# Nanobody design against an ArpU family regulator

The target is an ArpU family phage transcriptional regulator from Aerococcus christensenii.

Target sequence: MLDLINEKQTIASVTAFLKEYATIKRLSGIIGKVTTDYSFLPSSVPSSSDGPMFRILERREKAQNQVKAIHEAFELLSEEGKELLRLKFTIEPKMTDENIAYRLGVSSASYYRLLKKYKIQFAEAYKGGELLVFKE

Starting nanobody, numbered sequentially along the chain: EVQLVESGGGLVQPGGSLRLSCAASGFTFSNYLMSWVRQAPGKGLEWVSYIPGYGTKNNYADSVKGRFTISRDNSKNTLYLQMNSLRAEDTASYYCARISVSRRTFDVWGQGTLVTVSS

Predicted structure:
Amino acid sequence: MLDLINEKQTIASVTAFLKEYATIKRLSGIIGKVTTDYSFLPSSVPSSSDGPMFRILERREKAQNQVKAIHEAFELLSEEGKELLRLKFTIEPKMTDENIAYRLGVSSASYYRLLKKYKIQFAEAYKGGELLVFKE
Amino acid sequence: EVQLVESGGGLVQPGGSLRLSCAASGFTFSNYLMSWVRQAPGKGLEWVSYIPGYGTKNNYADSVKGRFTISRDNSKNTLYLQMNSLRAEDTASYYCARISVSRRTFDVWGQGTLVTVSS
Repeated sequence: MLDLINEKQTIASVTAFLKEYATIKRLSGIIGKVTTDYSFLPSSVPSSSDGPMFRILERREKAQNQVKAIHEAFELLSEEGKELLRLKFTIEPKMTDENIAYRLGVSSASYYRLLKKYKIQFAEAYKGGELLVFKE
Repeated sequence: EVQLVESGGGLVQPGGSLRLSCAASGFTFSNYLMSWVRQAPGKGLEWVSYIPGYGTKNNYADSVKGRFTISRDNSKNTLYLQMNSLRAEDTASYYCARISVSRRTFDVWGQGTLVTVSS
């Protein structure tokens, strides 16, 4: 059996990252989709990489790429895994673990086992394993 | 069809260098952890190195640290292993493999390329 990762630390890495989903999503839409096309902006927009408008557009583009990568990683999981992680991390108001387990039709024990499994699968799927924590 | 094809093996003297390549096709290369695994004659498989999709945290077996460098070029769908300061004990068939962390296995293998280190 191939045992390359520290599972506890990998689960913690994913949990910390996905807890920020709401923030990342909001940053991805800070000016709205129309302004992600830089050709739409007035010609008087500063061209300097240090300009306030450039920094706002850069932050939004980075967040948009992160949202895209998160959803691409979800698509690599099973339908159960995608739905479990979506309910846990991406909806508001947040559901309790108990209510998620009920909605998925699984026992509490099964839910926590699945949650750990799918967090590890997400860590593998996100940007080719960027969230994985490897053993020394 | 998912494929991994290794190249660059050959005969080299101790202290020499070789660079192995692995061409990947049939899957989104940048989404996967990739690995080099070797098998010395008459011995079992030995993991050598792995690299995440964006190459940010490479890892190596103790036996090759400081001598081997794993890298990848996602625009060319190619994995590399630069082997320097080669020793007789590095003689092996070298395999390119795709990692499935969740399945705890190497789920796609190449056919291997032979490296012989001999004086």

Every structure and binding outcome here is computed, with no experimental measurement behind it.

## 1. Mutant Y50F/T105V

The binder's Tyr50, in CDR2, rests against target Leu4 and Phe134, while its Thr105, in CDR3, only grazes target Leu2. The modelled interaction gets much stronger, and both edits are carried forward. Phe50 and Val105 keep the same contacts. Each edit removes a hydroxyl beside nonpolar target residues, which may make burial easier, but this mutant cannot separate their effects.

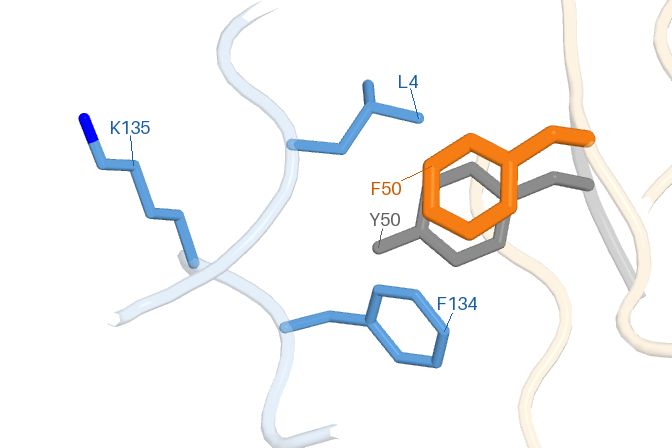
Y50F near target Leu4, Phe134 and Lys135, with the old side chain gray, the new one orange and target residues blue. These views use one predicted model apiece and draw its polar contacts as dashes; the text follows the consensus of the predictions, so the two can differ.

## 2. Mutant F50Y/R104N

Binder Phe50 contacts target Leu4 and Phe134. In CDR3, Arg104 lies along target Met1 and Leu2, forms a backbone hydrogen bond with Leu2 and makes a salt bridge to Glu7. Compared with the best design so far, the modelled interaction is much weaker, and no reliable pose emerges. Asparagine lacks the charge for that salt bridge, though the restored hydroxyl at 50 could also be responsible.

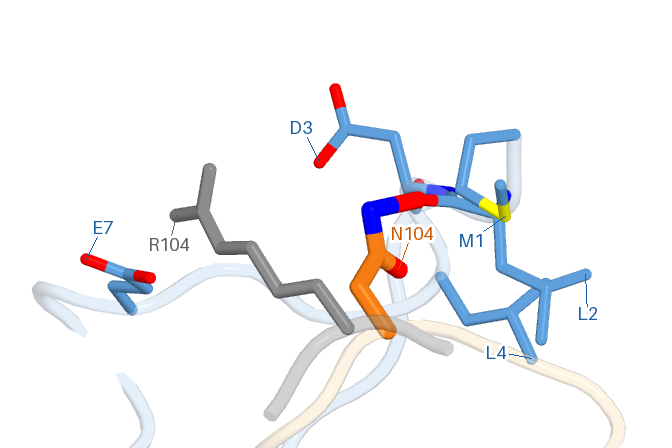
R104N beside target Met1, Leu2, Asp3, Leu4 and Glu7.

## 3. Mutant S100V

Ser100, in the binder's CDR3, brushes target Glu124. This edit weakens the modelled interaction. Val100 makes equally little contact, but neighbouring Val101 stops resting against Glu124, while binder Arg104 gains a salt bridge to target Asp3. A branched side chain may subtly reshape the loop.

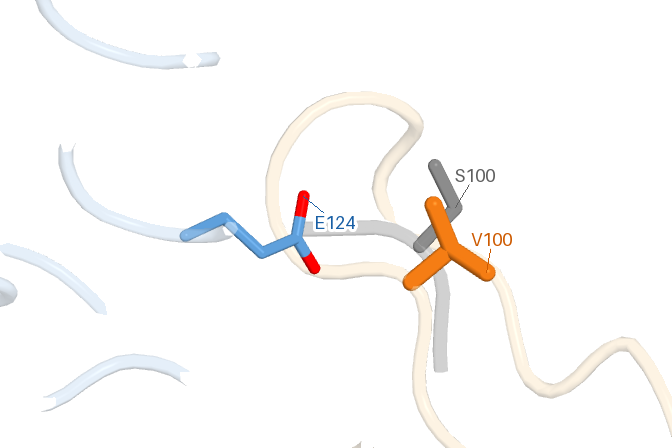
S100V next to target Glu124.

## 4. Mutant S100Y/S102E

Binder Ser100 hardly meets target Glu124, whereas Ser102 hydrogen-bonds to it through both backbone and side chain and also touches target Gln121. The modelled interaction becomes much weaker. Tyr100 remains peripheral. Glu102 keeps the backbone bond and reaches target Ile5 and Ile120, but puts a negative charge close to Glu124. The pose shifts, forming new hydrogen bonds elsewhere while binder Leu33 and Pro52 leave target Phe134. Charge repulsion is plausible, although the bulky tyrosine may contribute.

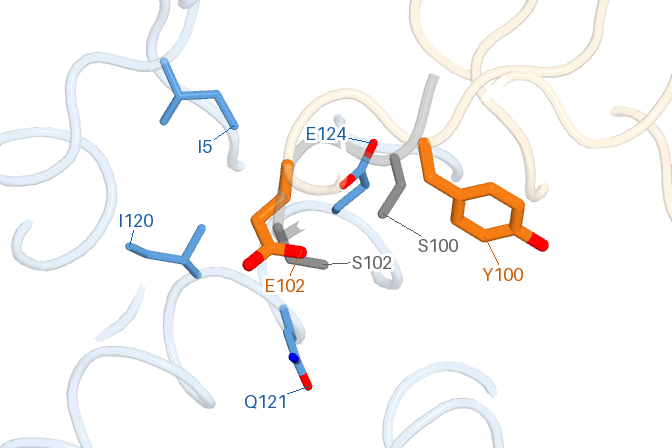
S100Y/S102E with target Ile5, Ile120, Gln121 and Glu124.

## 5. Mutant G53T

Gly53, in the binder's CDR2, forms a backbone-to-backbone hydrogen bond with target Gly128. With threonine here, the modelled interaction gets much weaker, and the nanobody has no dependable placement. Such a close approach probably leaves little room for a side chain, or needs a backbone shape that glycine adopts most easily.

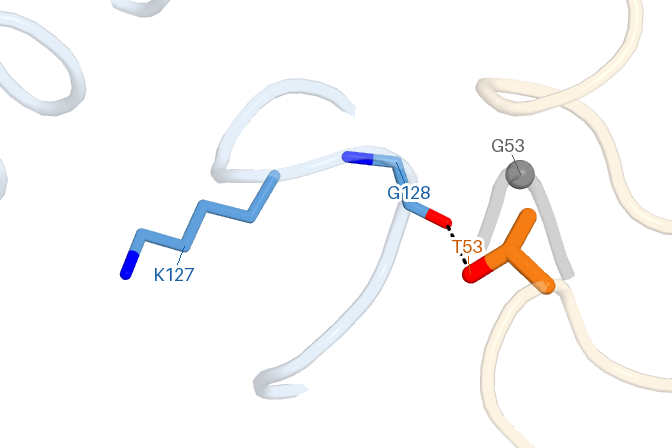
G53T beside target Lys127 and Gly128.

## 6. Mutant L33Y

In CDR1, binder Leu33 nestles against target Leu132 and Phe134. The result is a much weaker modelled interaction, without a trustworthy pose. Tyrosine's larger ring and polar tip may fit poorly in a nonpolar space that leucine already fills.

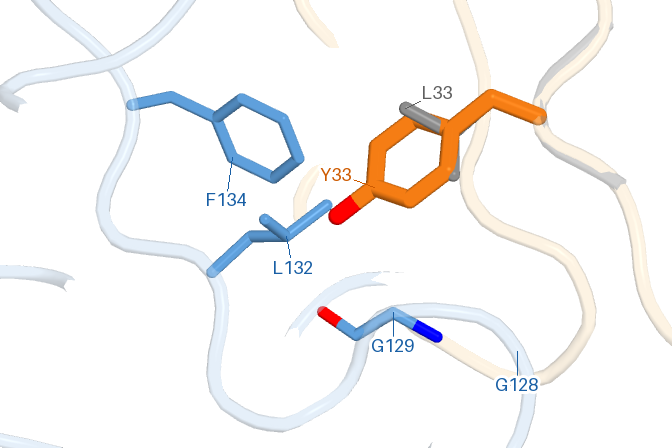
L33Y, superimposed on the earlier design's pose, with target Gly128, Gly129, Leu132 and Phe134.

## 7. Mutant R104K/F106Y

Binder Arg104 engages target Met1, Leu2 and Glu7, and Phe106, also in CDR3, leans on target Leu2. Together the edits strengthen the modelled interaction, and both are carried forward. Lys104 preserves the nonpolar contacts, the backbone bond to Leu2 and the salt bridge to Glu7, while Tyr106 still meets Leu2. These unchanged contacts do not explain the gain or assign it to either edit.

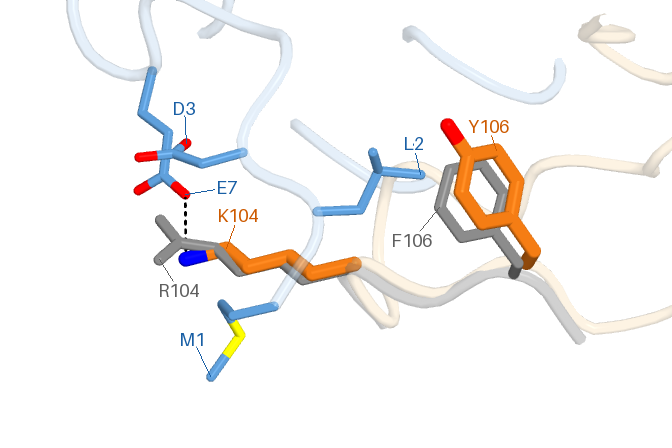
R104K/F106Y with target Met1, Leu2, Asp3 and Glu7.

## 8. Mutant V101M/S102D

Binder Val101 sits among target Ile5, Glu124 and Leu132, and both it and Ser102 hydrogen-bond to Glu124. The modelled interaction weakens sharply, leaving the pose uncertain. Methionine may crowd valine's site, and aspartate, like the glutamate in mutant 4, would bring negative charge toward Glu124. Either could account for the loss.

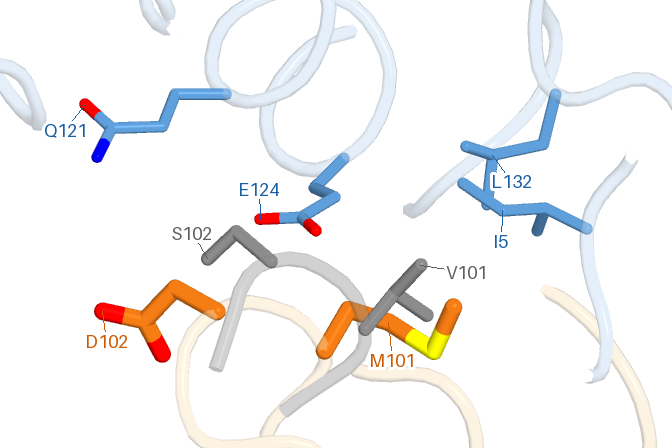
V101M/S102D near target Ile5, Gln121, Glu124 and Leu132.

## 9. Mutant F50H

The ring of binder Phe50 spans target Leu4 and Phe134. Histidine makes the modelled interaction much weaker. His50 retains only Phe134, which loses its contacts with binder Pro52 and Lys57, and binder Leu33 comes away from target Leu132. A smaller, more polar ring seems unable to hold this hydrophobic cluster together.

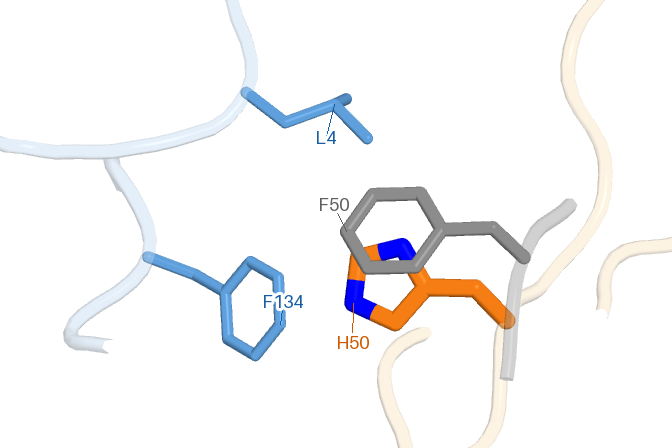
F50H with target Leu4 and Phe134.

## 10. Mutant L33V/F50L

Binder Leu33 and Phe50 flank target Phe134, also touching target Leu132 and Leu4, respectively. Here the modelled interaction gets weaker. Leu50 keeps both partners, but Val33 no longer reaches Leu132, and binder Lys57 loses Phe134. Both replacements are nonpolar but smaller, so the pair probably underfills the site.

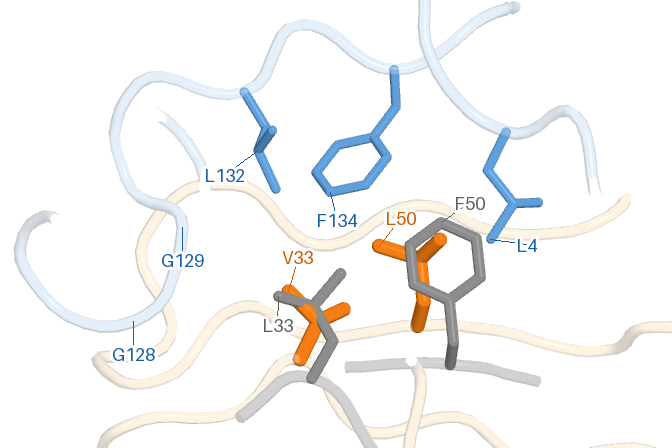
L33V/F50L among target Leu4, Gly128, Gly129, Leu132 and Phe134.

## 11. Mutant K104L/Y106H

Binder Lys104 runs along target Met1 and Leu2 and pairs with Glu7, while Tyr106 covers Leu2. A large weakening of the modelled interaction follows. Leu104 adds contacts with target Ile5, Glu124 and Leu132 but loses the salt bridge and backbone bond, and His106 has no lasting contact. The pose moves, pulling binder Leu33 and Pro52 off target Phe134. The pair appears to undo CDR3's hold on the target's N-terminus, and new contacts do not compensate.

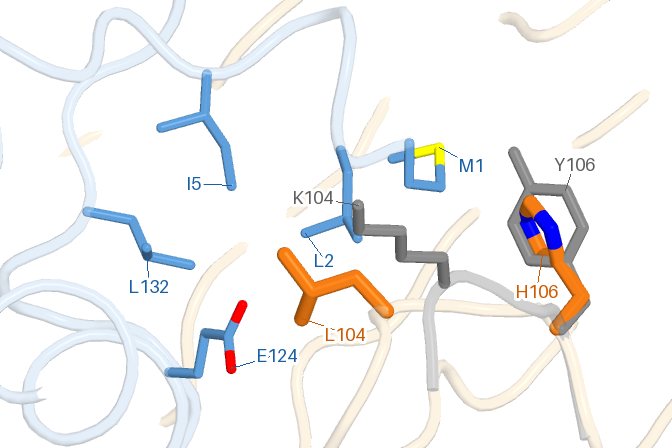
K104L/Y106H, with the earlier binder superimposed, near target Met1, Leu2, Ile5, Glu124 and Leu132.

## 12. Mutant F50Y

Binder Phe50, against target Leu4 and Phe134, returns to the starting tyrosine, this time alone. The modelled interaction is much weaker than in the best design so far. Tyr50 touches both residues, but binder Leu33 loses target Leu132 and Lys57 loses Phe134. The hydroxyl is the only difference and likely disturbs the nonpolar cluster, suggesting that Y50F contributed to the gain in mutant 1.

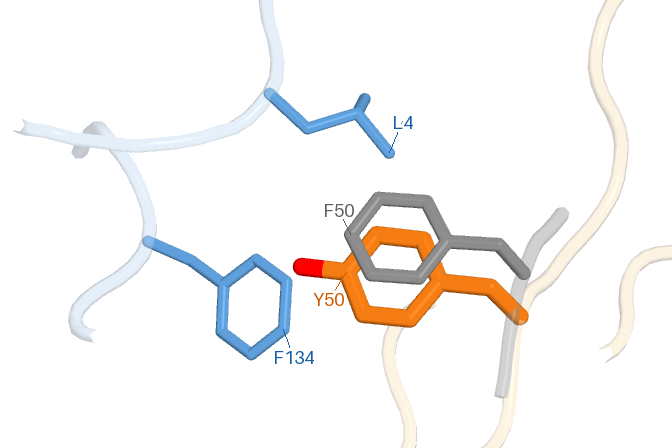
F50Y with target Leu4 and Phe134.

## 13. Mutant G53K/Y106D

Binder Gly53 bonds to the backbone of target Gly128, and Tyr106 lies against target Leu2. These edits leave the modelled interaction much weaker, with no credible pose. Lysine may be unwelcome at 53 for the same reasons as threonine, and aspartate replaces a ring with a charge beside a leucine. Their separate effects are unknown.

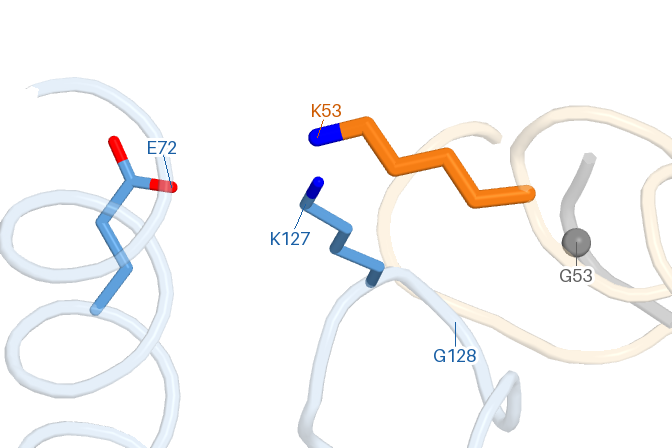
G53K near target Glu72, Lys127 and Gly128.

## 14. Mutant S102T/K104R

Binder Ser102 hydrogen-bonds to target Glu124, and Lys104 engages target Met1, Leu2 and Glu7. The modelled interaction weakens. Thr102 keeps its hydrogen bonds and adds close contact with target Ile120 and Glu124. Arg104 still touches Met1 and Leu2 but lacks the backbone bond and salt bridge. Arginine made both in earlier designs, so the loss may reflect the combination rather than arginine itself.

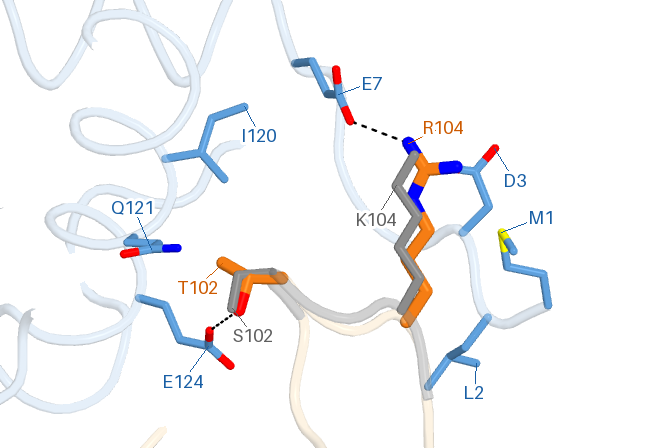
S102T/K104R with target Met1, Leu2, Asp3, Glu7, Ile120, Gln121 and Glu124.

## 15. Mutant P52I

Pro52, in the binder's CDR2, sits against target Phe134. With isoleucine, the modelled interaction gets stronger, and the edit is kept. Ile52 touches both Phe134 and target Glu130. Binder Thr56 gains a hydrogen bond to Glu130, and Lys57 trades its Phe134 contact for a bond to Glu130's backbone. Removing proline's constraint may let CDR2 settle against this target loop.

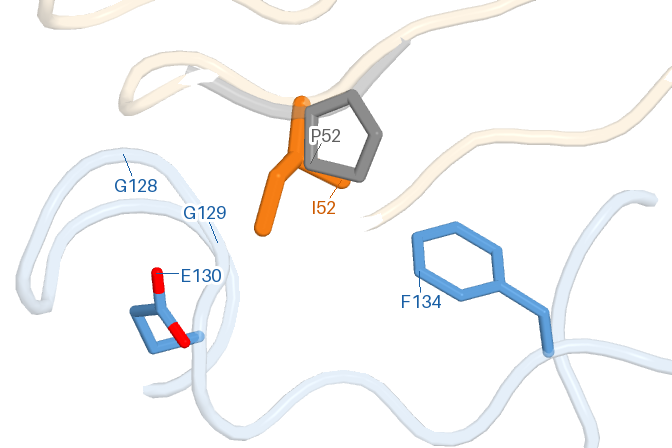
P52I beside target Gly128, Gly129, Glu130 and Phe134.

## What this target wants from a binder

The best design overall carries Y50F/P52I/R104K/T105V/F106Y. Its modelled interaction is much stronger than that of the starting design, and its interface is confidently predicted.

Final sequence: EVQLVESGGGLVQPGGSLRLSCAASGFTFSNYLMSWVRQAPGKGLEWVSFIIGYGTKNNYADSVKGRFTISRDNSKNTLYLQMNSLRAEDTASYYCARISVSRKVYDVWGQGTLVTVSS

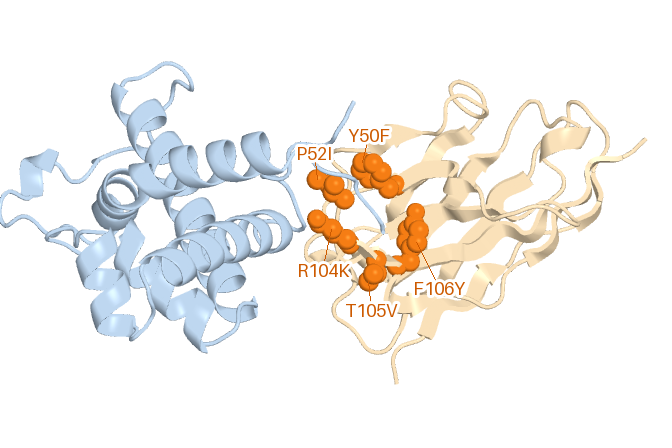
The whole final complex, with the target pale blue, the binder pale orange and side chains that differ from the start as orange spheres.

The predictions favor closely fitted nonpolar side chains around target Leu4, Leu132 and Phe134, supplied by binder Leu33, Phe50 and Ile52. Phenylalanine outperforms both tyrosine and histidine at 50. Next to this cluster, they favor glycine at binder position 53 for the backbone bond to target Gly128, with binder Thr56 and Lys57 hydrogen-bonding to target Glu130.

In CDR3, the favored arrangement has serine at 100, a compact hydrophobic valine at 101 and a small hydrogen-bond donor, serine, at 102 facing target Glu124. The target's N-terminus is best met by a long, positively charged residue at 104, which lies along Met1 and Leu2 and reaches Glu7, and an aromatic ring at 106 against Leu2. The evidence for positions 101 to 106 comes entirely from paired edits, so those individual preferences are less certain.

The predictions argue against polar groups at binder position 50, tyrosine at 33, shrinking 33 and 50 together, and adding a side chain at 53. Mutants with an acidic residue at 102, or without the positive charge at 104, also fare poorly.